A binder to this site on the CBM20 domain of Arthroderma benhamiae glucoamylase ARB_02327-1 has to accommodate opposite charges side by side. One loop presents an aspartate and two lysines, while the neighbouring surface offers valine, tryptophan and exposed backbone. The binder here is an antibody Fv. All structures and effects are computational: each outcome is decided by a predicted interface rather than an assay.

Target sequence: TALPTKNNVRFRLLATTQVGEDVFLVGSIPELGSWDVKKAVPLNADIYADNCHQWYVDIELPTAVAFEYKFIRKRGGEVVWEQDPNRKYTVPQTCGVSGAIKRDTWR

Starting design: VH: QVQLQQWGAGLLKPSETLSLTCAVYGGSLSGYAWSWIRQPPGKGLEWIGEIYSDGRTNYNPSLKSRVTMSVDTSKNQFSLKVSSVTAADTAVYFCARLDYLKGFMDVWGKGTTVTVSS VL: QSVLTQPPSASGTPGQRVSISCSGSSSNIGIYSVWWYQQLPGTAPKLLIFDNSNRPSGVPDRFSGSKSGTSASLAISGLRSEDEADYYCAAWDRSLDADVFGTGTKVTVL

Co-folded model of the target and the binder:
Amino acid sequence: TALPTKNNVRFRLLATTQVGEDVFLVGSIPELGSWDVKKAVPLNADIYADNCHQWYVDIELPTAVAFEYKFIRKRGGEVVWEQDPNRKYTVPQTCGVSGAIKRDTWR
Amino acid sequence: QVQLQQWGAGLLKPSETLSLTCAVYGGSLSGYAWSWIRQPPGKGLEWIGEIYSDGRTNYNPSLKSRVTMSVDTSKNQFSLKVSSVTAADTAVYFCARLDYLKGFMDVWGKGTTVTVSS
Amino acid sequence: QSVLTQPPSASGTPGQRVSISCSGSSSNIGIYSVWWYQQLPGTAPKLLIFDNSNRPSGVPDRFSGSKSGTSASLAISGLRSEDEADYYCAAWDRSLDADVFGTGTKVTVL
């Protein structure tokens, strides 16, 4: 009856990282932590390889809401934010079909 | 060298409003979030909520209907109000600074004991 | 019904290693970083460990933290009398939309 208000999104980030470094997603909406690092969403590196430095996370987000986000890296207690400007996205509202992929490369 | 100094009325009757203030010395309110945490006698810590420098608030759902936080930039202070108190609100109340860009609470006030009488 | 569960007490003699567990869930420790606070009697909590395993400046390296799955652990090696305190784990919980603290562990030095 009603269109879906949420959709699953895979954020895929290509980023070269060092051993002991982890990558997180943070953004303007509550689901992405409202810019608060303690609420940042961790990315997975389980398919990271020498020929494809892929990080990813699957997360359900509200549709049709424009938001901003950045990736951050953490290593040894230090936080490195991605450079400006913030990335922007609006999750597509798709009737009966779930899933979207947002493809990024660390700048 | 940032320090937090806190104060407020320590003895309340049921149904009164708890009002606490935390002043920031050696630093600015901007760029941080400001939190309140309480600890009933002999018990653990309970997060009450936070207010960001841009005015956003986030309150513990169990307390949300009775809690208000505010910032007074002219005095470099932030405040907590808890309405309609009962004996269950008896606790030591702490204020704390959250560096939300680094993700940790790095400075705490010394605590204010609040007792709600019967 | 605490979201993060710790043993109520732990003890050791000087020089020993004491470990404190913190059991959480997929809505908190499973996603978010774990924090540890030390609270000496009559004082405010002090940050001891952040981001699961990092020590702020001034915290001795005999304090260490780790996280696996939905659980975390704080270890104190080379136990000293000044380590007698209450220890709390903490994390963000996305289901509650709140910070959650562990139930607390009193460490006693015998």

Numbering runs sequentially along each chain. Binder residues are marked heavy or light, and unmarked residues belong to the target. Each variant is built on the best design so far, called the template.

Initially, heavy Glu50 forms salt bridges with Lys38 and Lys39, light Asp99 pairs with Lys38, and heavy Tyr52 hydrogen-bonds to Asp36 and Lys39. CDR-H3 reaches Val37 and Trp81, while CDR-L2 meets Lys74 and Gly77.

## Variant 1: heavy L101R

The heavy L101R variant is predicted to keep the affinity of the template. At this CDR-H3 position, arginine rests against Trp81 as leucine does and retains the backbone hydrogen bond to it. Its aliphatic stem plausibly substitutes for leucine. The replacement is not kept.

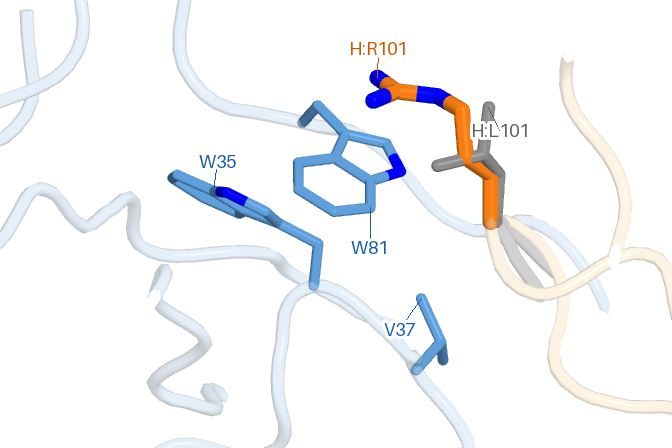
Heavy L101R, with the old side chain in gray, the new one in orange, and target Trp35, Val37 and Trp81 in blue. Only one of the repeated predictions is pictured each time, with dashes for its possible hydrogen bonds; only those that persist from model to model count as bonds in the text.

## Variant 2: heavy L101K

Relative to the template, heavy L101K weakens the predicted association. Lysine also preserves the Trp81 contacts, but heavy Glu50 loses its salt bridge to Lys38, and heavy Tyr52 leaves Asp36 for the Ser34 backbone. These indirect losses may explain why it fares worse than arginine.

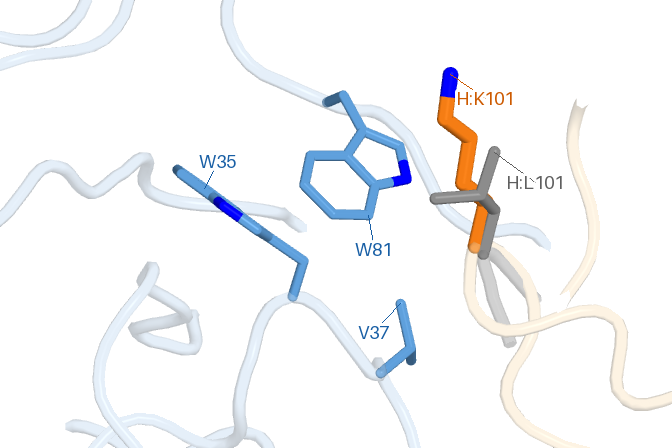
Heavy L101K with target Trp35, Val37 and Trp81.

## Variant 3: heavy W34D+L101R+G103A

For heavy W34D+L101R+G103A, predicted binding is higher. Heavy position 34, in CDR-H1, has no stable target contact before or after. Heavy Arg101 keeps the Trp81 contacts, and heavy Ala103 grazes Val37, where glycine grazes both Val37 and Lys38. Heavy Tyr100 gains packing against Trp35, although contacts with Lys38 and Gly77 are lost elsewhere. These shifts do not clearly explain the gain or single out one replacement. All three enter the template.

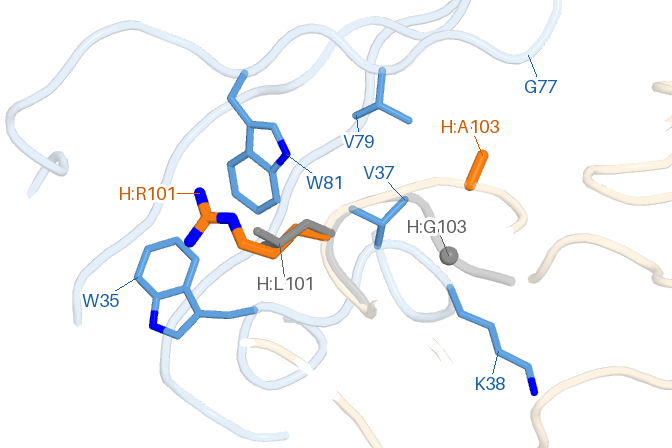
Heavy L101R+G103A with target Trp35, Val37, Lys38, Gly77, Val79 and Trp81.

## Variant 4: heavy R56D+R101G + light Y32F

This variant is expected to lose much of its affinity. In the template, heavy Arg56 hydrogen-bonds to the Ser34 backbone, heavy Arg101 lies against Trp81, and light Tyr32 against Lys39. The variant cannot be placed reliably on the target, so its contacts are unknown and the loss cannot be assigned to one replacement.

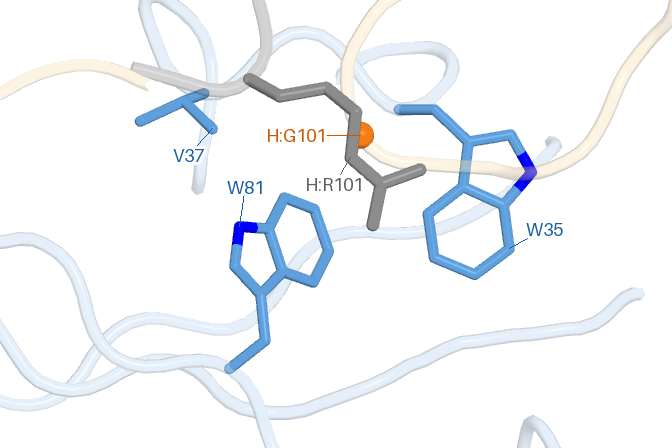
Heavy R101G with target Trp35, Val37 and Trp81.

## Variant 5: heavy Y52T

Relative to the template, heavy Y52T greatly weakens the modelled association. The CDR-H2 tyrosine presses against Asp36 and hydrogen-bonds to both Asp36 and Lys39, whereas threonine makes no lasting contact. Threonine also carries a hydroxyl, but is probably too short to deliver it to this charged pair.

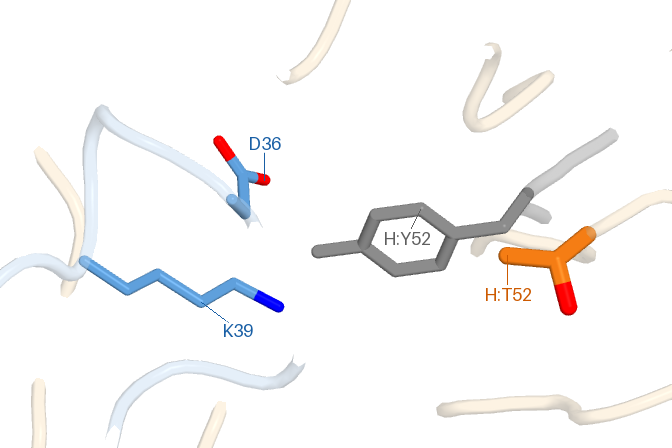
Heavy Y52T with target Asp36 and Lys39.

## Variant 6: heavy R101L

For heavy R101L, computed binding is far lower. Restoring leucine in place of the arginine against Trp81 leaves no reliable model of the complex. Arginine therefore matters alongside heavy Asp34 and heavy Ala103, although the two side chains are interchangeable in the starting design. The structural cause is unresolved.

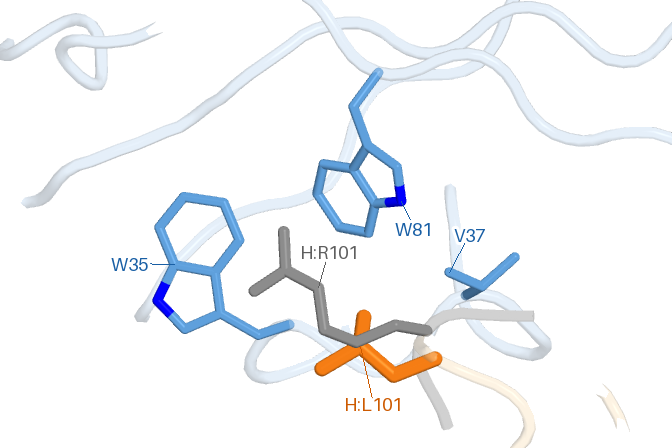
Heavy R101L with target Trp35, Val37 and Trp81.

## Variant 7: heavy Y100F

The heavy Y100F variant is predicted to lose affinity. Phenylalanine retains this CDR-H3 residue's packing against Trp35 and Asp36 and its main-chain hydrogen bond with Val37. Elsewhere, light Trp35 loses contact with Lys38, while heavy Glu50 regains its salt bridge there. The hydroxyl appears useful, but the contacts do not show why.

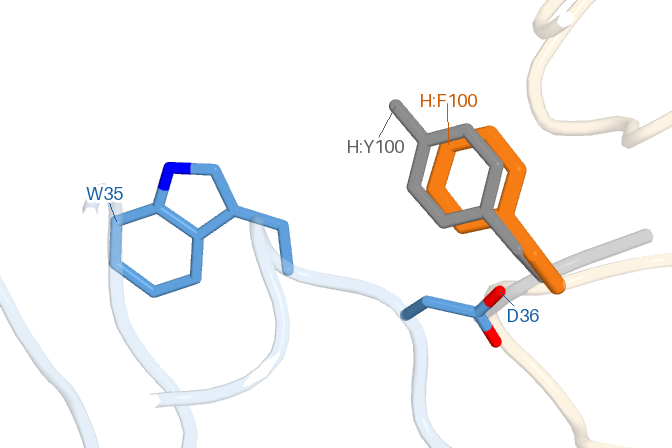
Heavy Y100F with target Trp35 and Asp36.

## Variant 8: heavy L98Y

Relative to the template, heavy L98Y slightly strengthens the predicted association. Leucine at this CDR-H3 position only brushes Asp36 and Lys38, whereas tyrosine packs against both and hydrogen-bonds to each. A hydroxyl can both donate and accept, which suits adjacent opposite charges, though any net benefit seems small. Heavy Tyr98 joins the template.

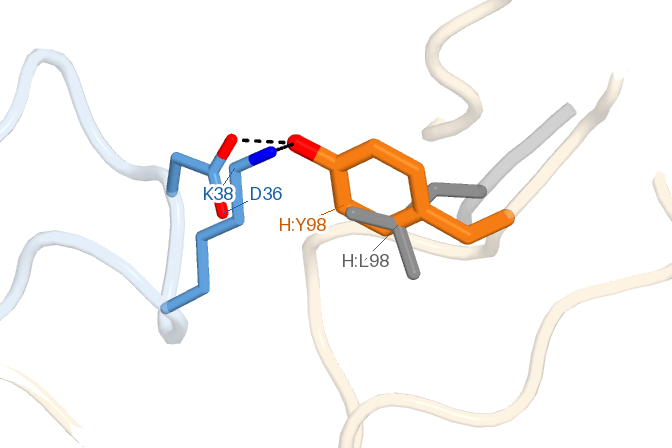
Heavy L98Y with target Asp36 and Lys38.

## Variant 9: light D97N

For light D97N, predicted binding is steady. Neither aspartate nor asparagine at this CDR-L3 position touches the target consistently, which probably makes the charge dispensable. The template is unchanged.

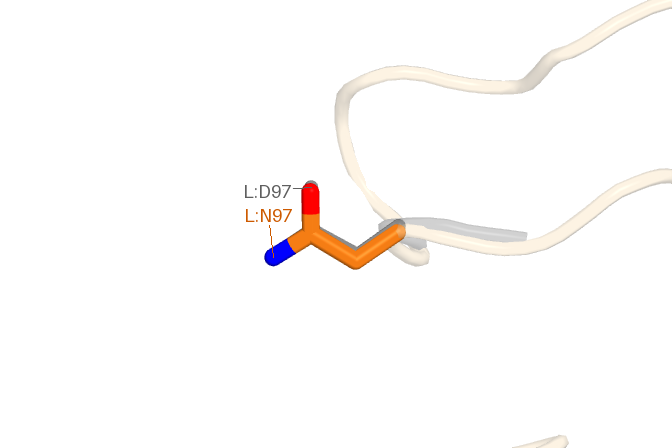
Light D97N, with no target residue near enough to draw.

## Variant 10: heavy Y98V

The heavy Y98V variant is expected to keep the template's affinity. Valine gives up all of tyrosine's contacts with Asp36 and Lys38, so the contacts do not explain this tolerance. The result cautions against crediting the earlier slight gain to hydrogen bonds alone. Tyrosine stays in the template.

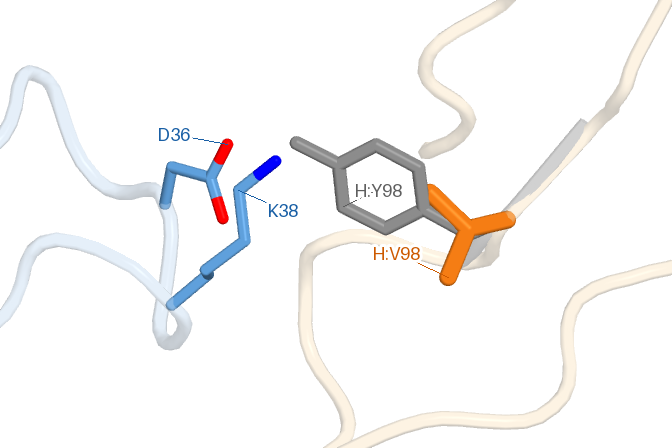
Heavy Y98V with target Asp36 and Lys38.

## Variant 11: heavy D99S

Relative to the template, heavy D99S leaves the modelled association essentially unaltered. This CDR-H3 position has no persistent target contact with either side chain. Light Arg94 gains contacts with Glu31 while some packing against Trp35 and Asp36 disappears, possibly offsetting them. Serine is not adopted.

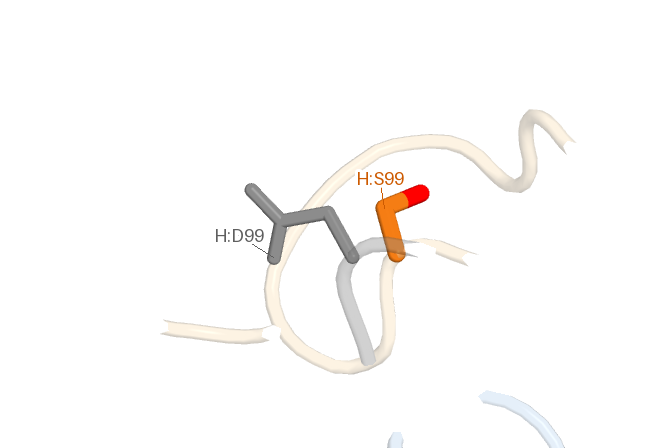
Heavy D99S, with no target residue near enough to draw.

## Variant 12: light W92K

For light W92K, computed binding is lower. The CDR-L3 tryptophan lies against Lys39. Lysine reaches both Lys38 and Lys39 but brings a positive charge close to the latter, and light Asp99 loses its salt bridge to Lys38. Repulsion and that loss probably outweigh a new bridge between light Asp97 and Lys39.

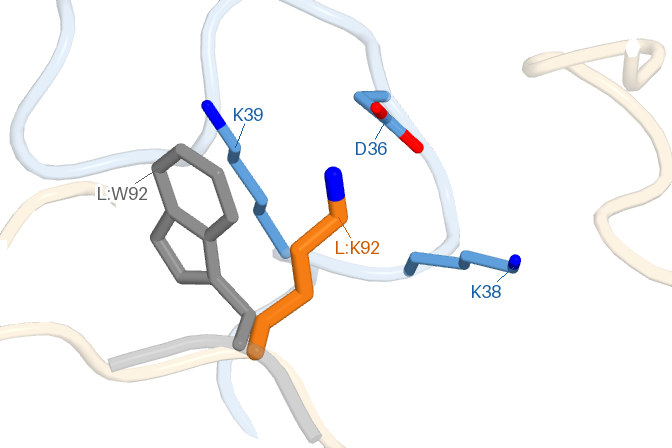
Light W92K with target Asp36, Lys38 and Lys39.

## Variant 13: heavy R101L

On the current template, the heavy R101L variant is predicted to keep its affinity. Leucine reproduces arginine's packing and backbone hydrogen bond with Trp81. This design differs from variant 6 only by heavy Tyr98, suggesting that the tyrosine makes the interface less dependent on arginine. The template retains heavy Arg101.

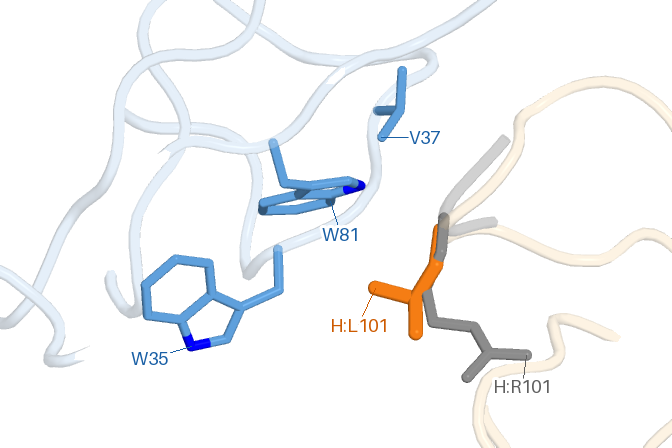
Heavy R101L with target Trp35, Val37 and Trp81.

## Variant 14: heavy A103T

Relative to the template, heavy A103T slightly strengthens the computed association. Alanine in this CDR-H3 position only skims Gly77 and Val79. Threonine sits against Gly77 and hydrogen-bonds to its backbone, which the absence of a glycine side chain leaves accessible. This plausibly accounts for the small gain, and heavy Thr103 is carried forward.

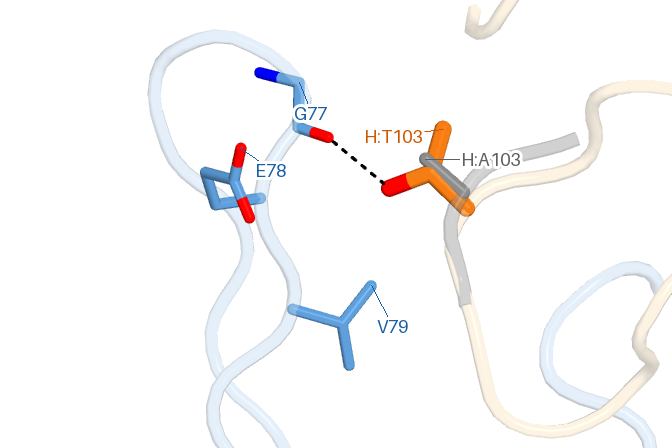
Heavy A103T with target Gly77, Glu78 and Val79.

## Variant 15: heavy T103K

For heavy T103K, predicted binding is much lower. Lysine keeps a hydrogen bond to the Gly77 backbone and now packs against Val37, Lys74 and Val79. However, Lys38 loses its salt bridge with heavy Glu50, its hydrogen bond with heavy Tyr98 and its packing with heavy Phe104. The long cationic side chain seems to gain its contacts at the expense of that network.

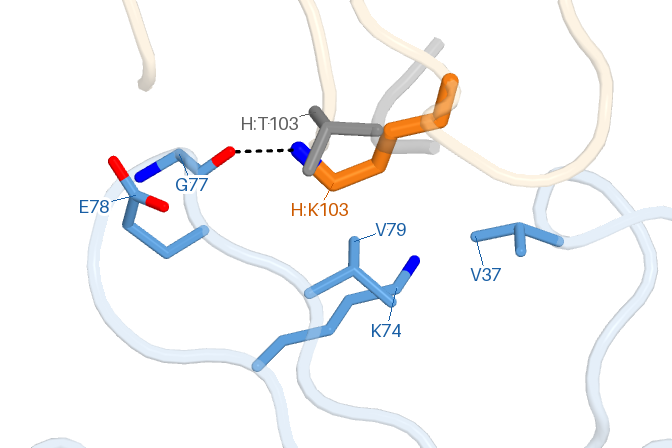
Heavy T103K with target Val37, Lys74, Gly77, Glu78 and Val79.

## Variant 16: heavy Y98W

The heavy Y98W variant is expected to lose affinity. Tryptophan packs against Asp36, Val37 and Lys38 without tyrosine's hydrogen bonds. Heavy Glu50 and heavy Phe104 lose contacts with Lys38, and heavy Thr103 loses its packing against Gly77. Because valine is tolerated without those hydrogen bonds, disruption by the larger ring is the likelier cause.

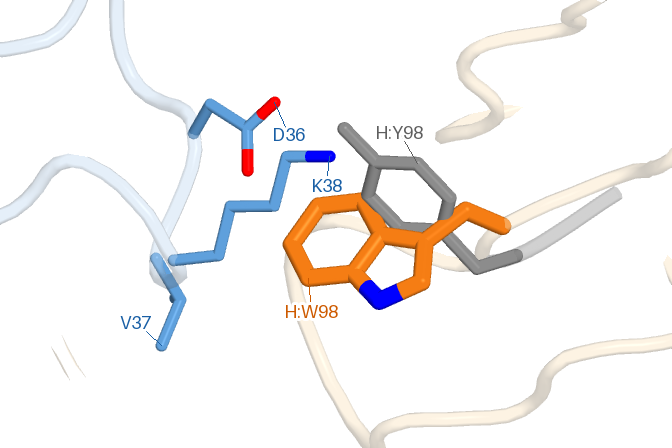
Heavy Y98W with target Asp36, Val37 and Lys38.

## Final design and site preferences

The best design is variant 14, which carries heavy W34D+L98Y+L101R+G103T relative to the start and an unchanged light chain. Its predicted binding is far stronger than that of the starting design, and its interface is modelled with confidence.

Final design: VH: QVQLQQWGAGLLKPSETLSLTCAVYGGSLSGYADSWIRQPPGKGLEWIGEIYSDGRTNYNPSLKSRVTMSVDTSKNQFSLKVSSVTAADTAVYFCARYDYRKTFMDVWGKGTTVTVSS VL: QSVLTQPPSASGTPGQRVSISCSGSSSNIGIYSVWWYQQLPGTAPKLLIFDNSNRPSGVPDRFSGSKSGTSASLAISGLRSEDEADYYCAAWDRSLDADVFGTGTKVTVL

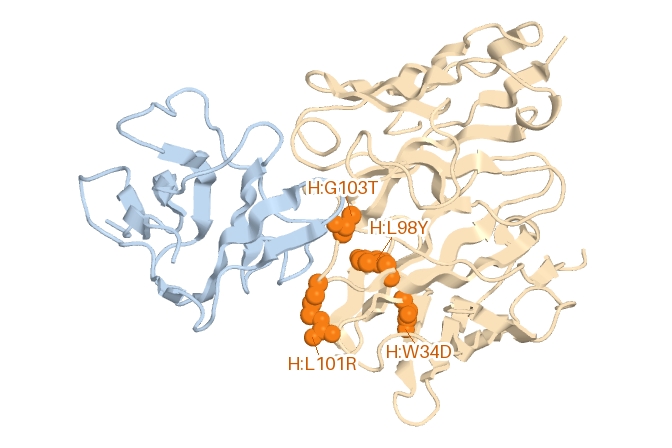
The final complex, with the target in pale blue, the binder in pale orange and side chains that differ from the start as orange spheres.

The predictions favor acidic and aromatic side chains around the loop bearing Asp36, Lys38 and Lys39. Heavy Glu50 and light Asp99 supply salt bridges, while light Tyr32, light Trp35 and heavy Phe104 pack against the lysines, though none of these is varied alone. Direct comparisons support tyrosine at heavy 52 most strongly, along with tyrosine at heavy 100 and tryptophan at light 92. At heavy 98, tyrosine slightly outperforms leucine, and valine does about as well as tyrosine.

Beside this loop, the models prefer a small polar threonine at heavy 103, facing the Gly77 backbone, and retain light Asp51 opposite Lys74. Against Trp81, arginine is the most dependable choice at heavy 101, with leucine matching it only in some backgrounds. The predictions disfavor lysine at heavy 101, heavy 103 and light 92, tryptophan at heavy 98, and shortening heavy Tyr52 to threonine. Extra contacts are unlikely to help when they disturb the existing network around Lys38.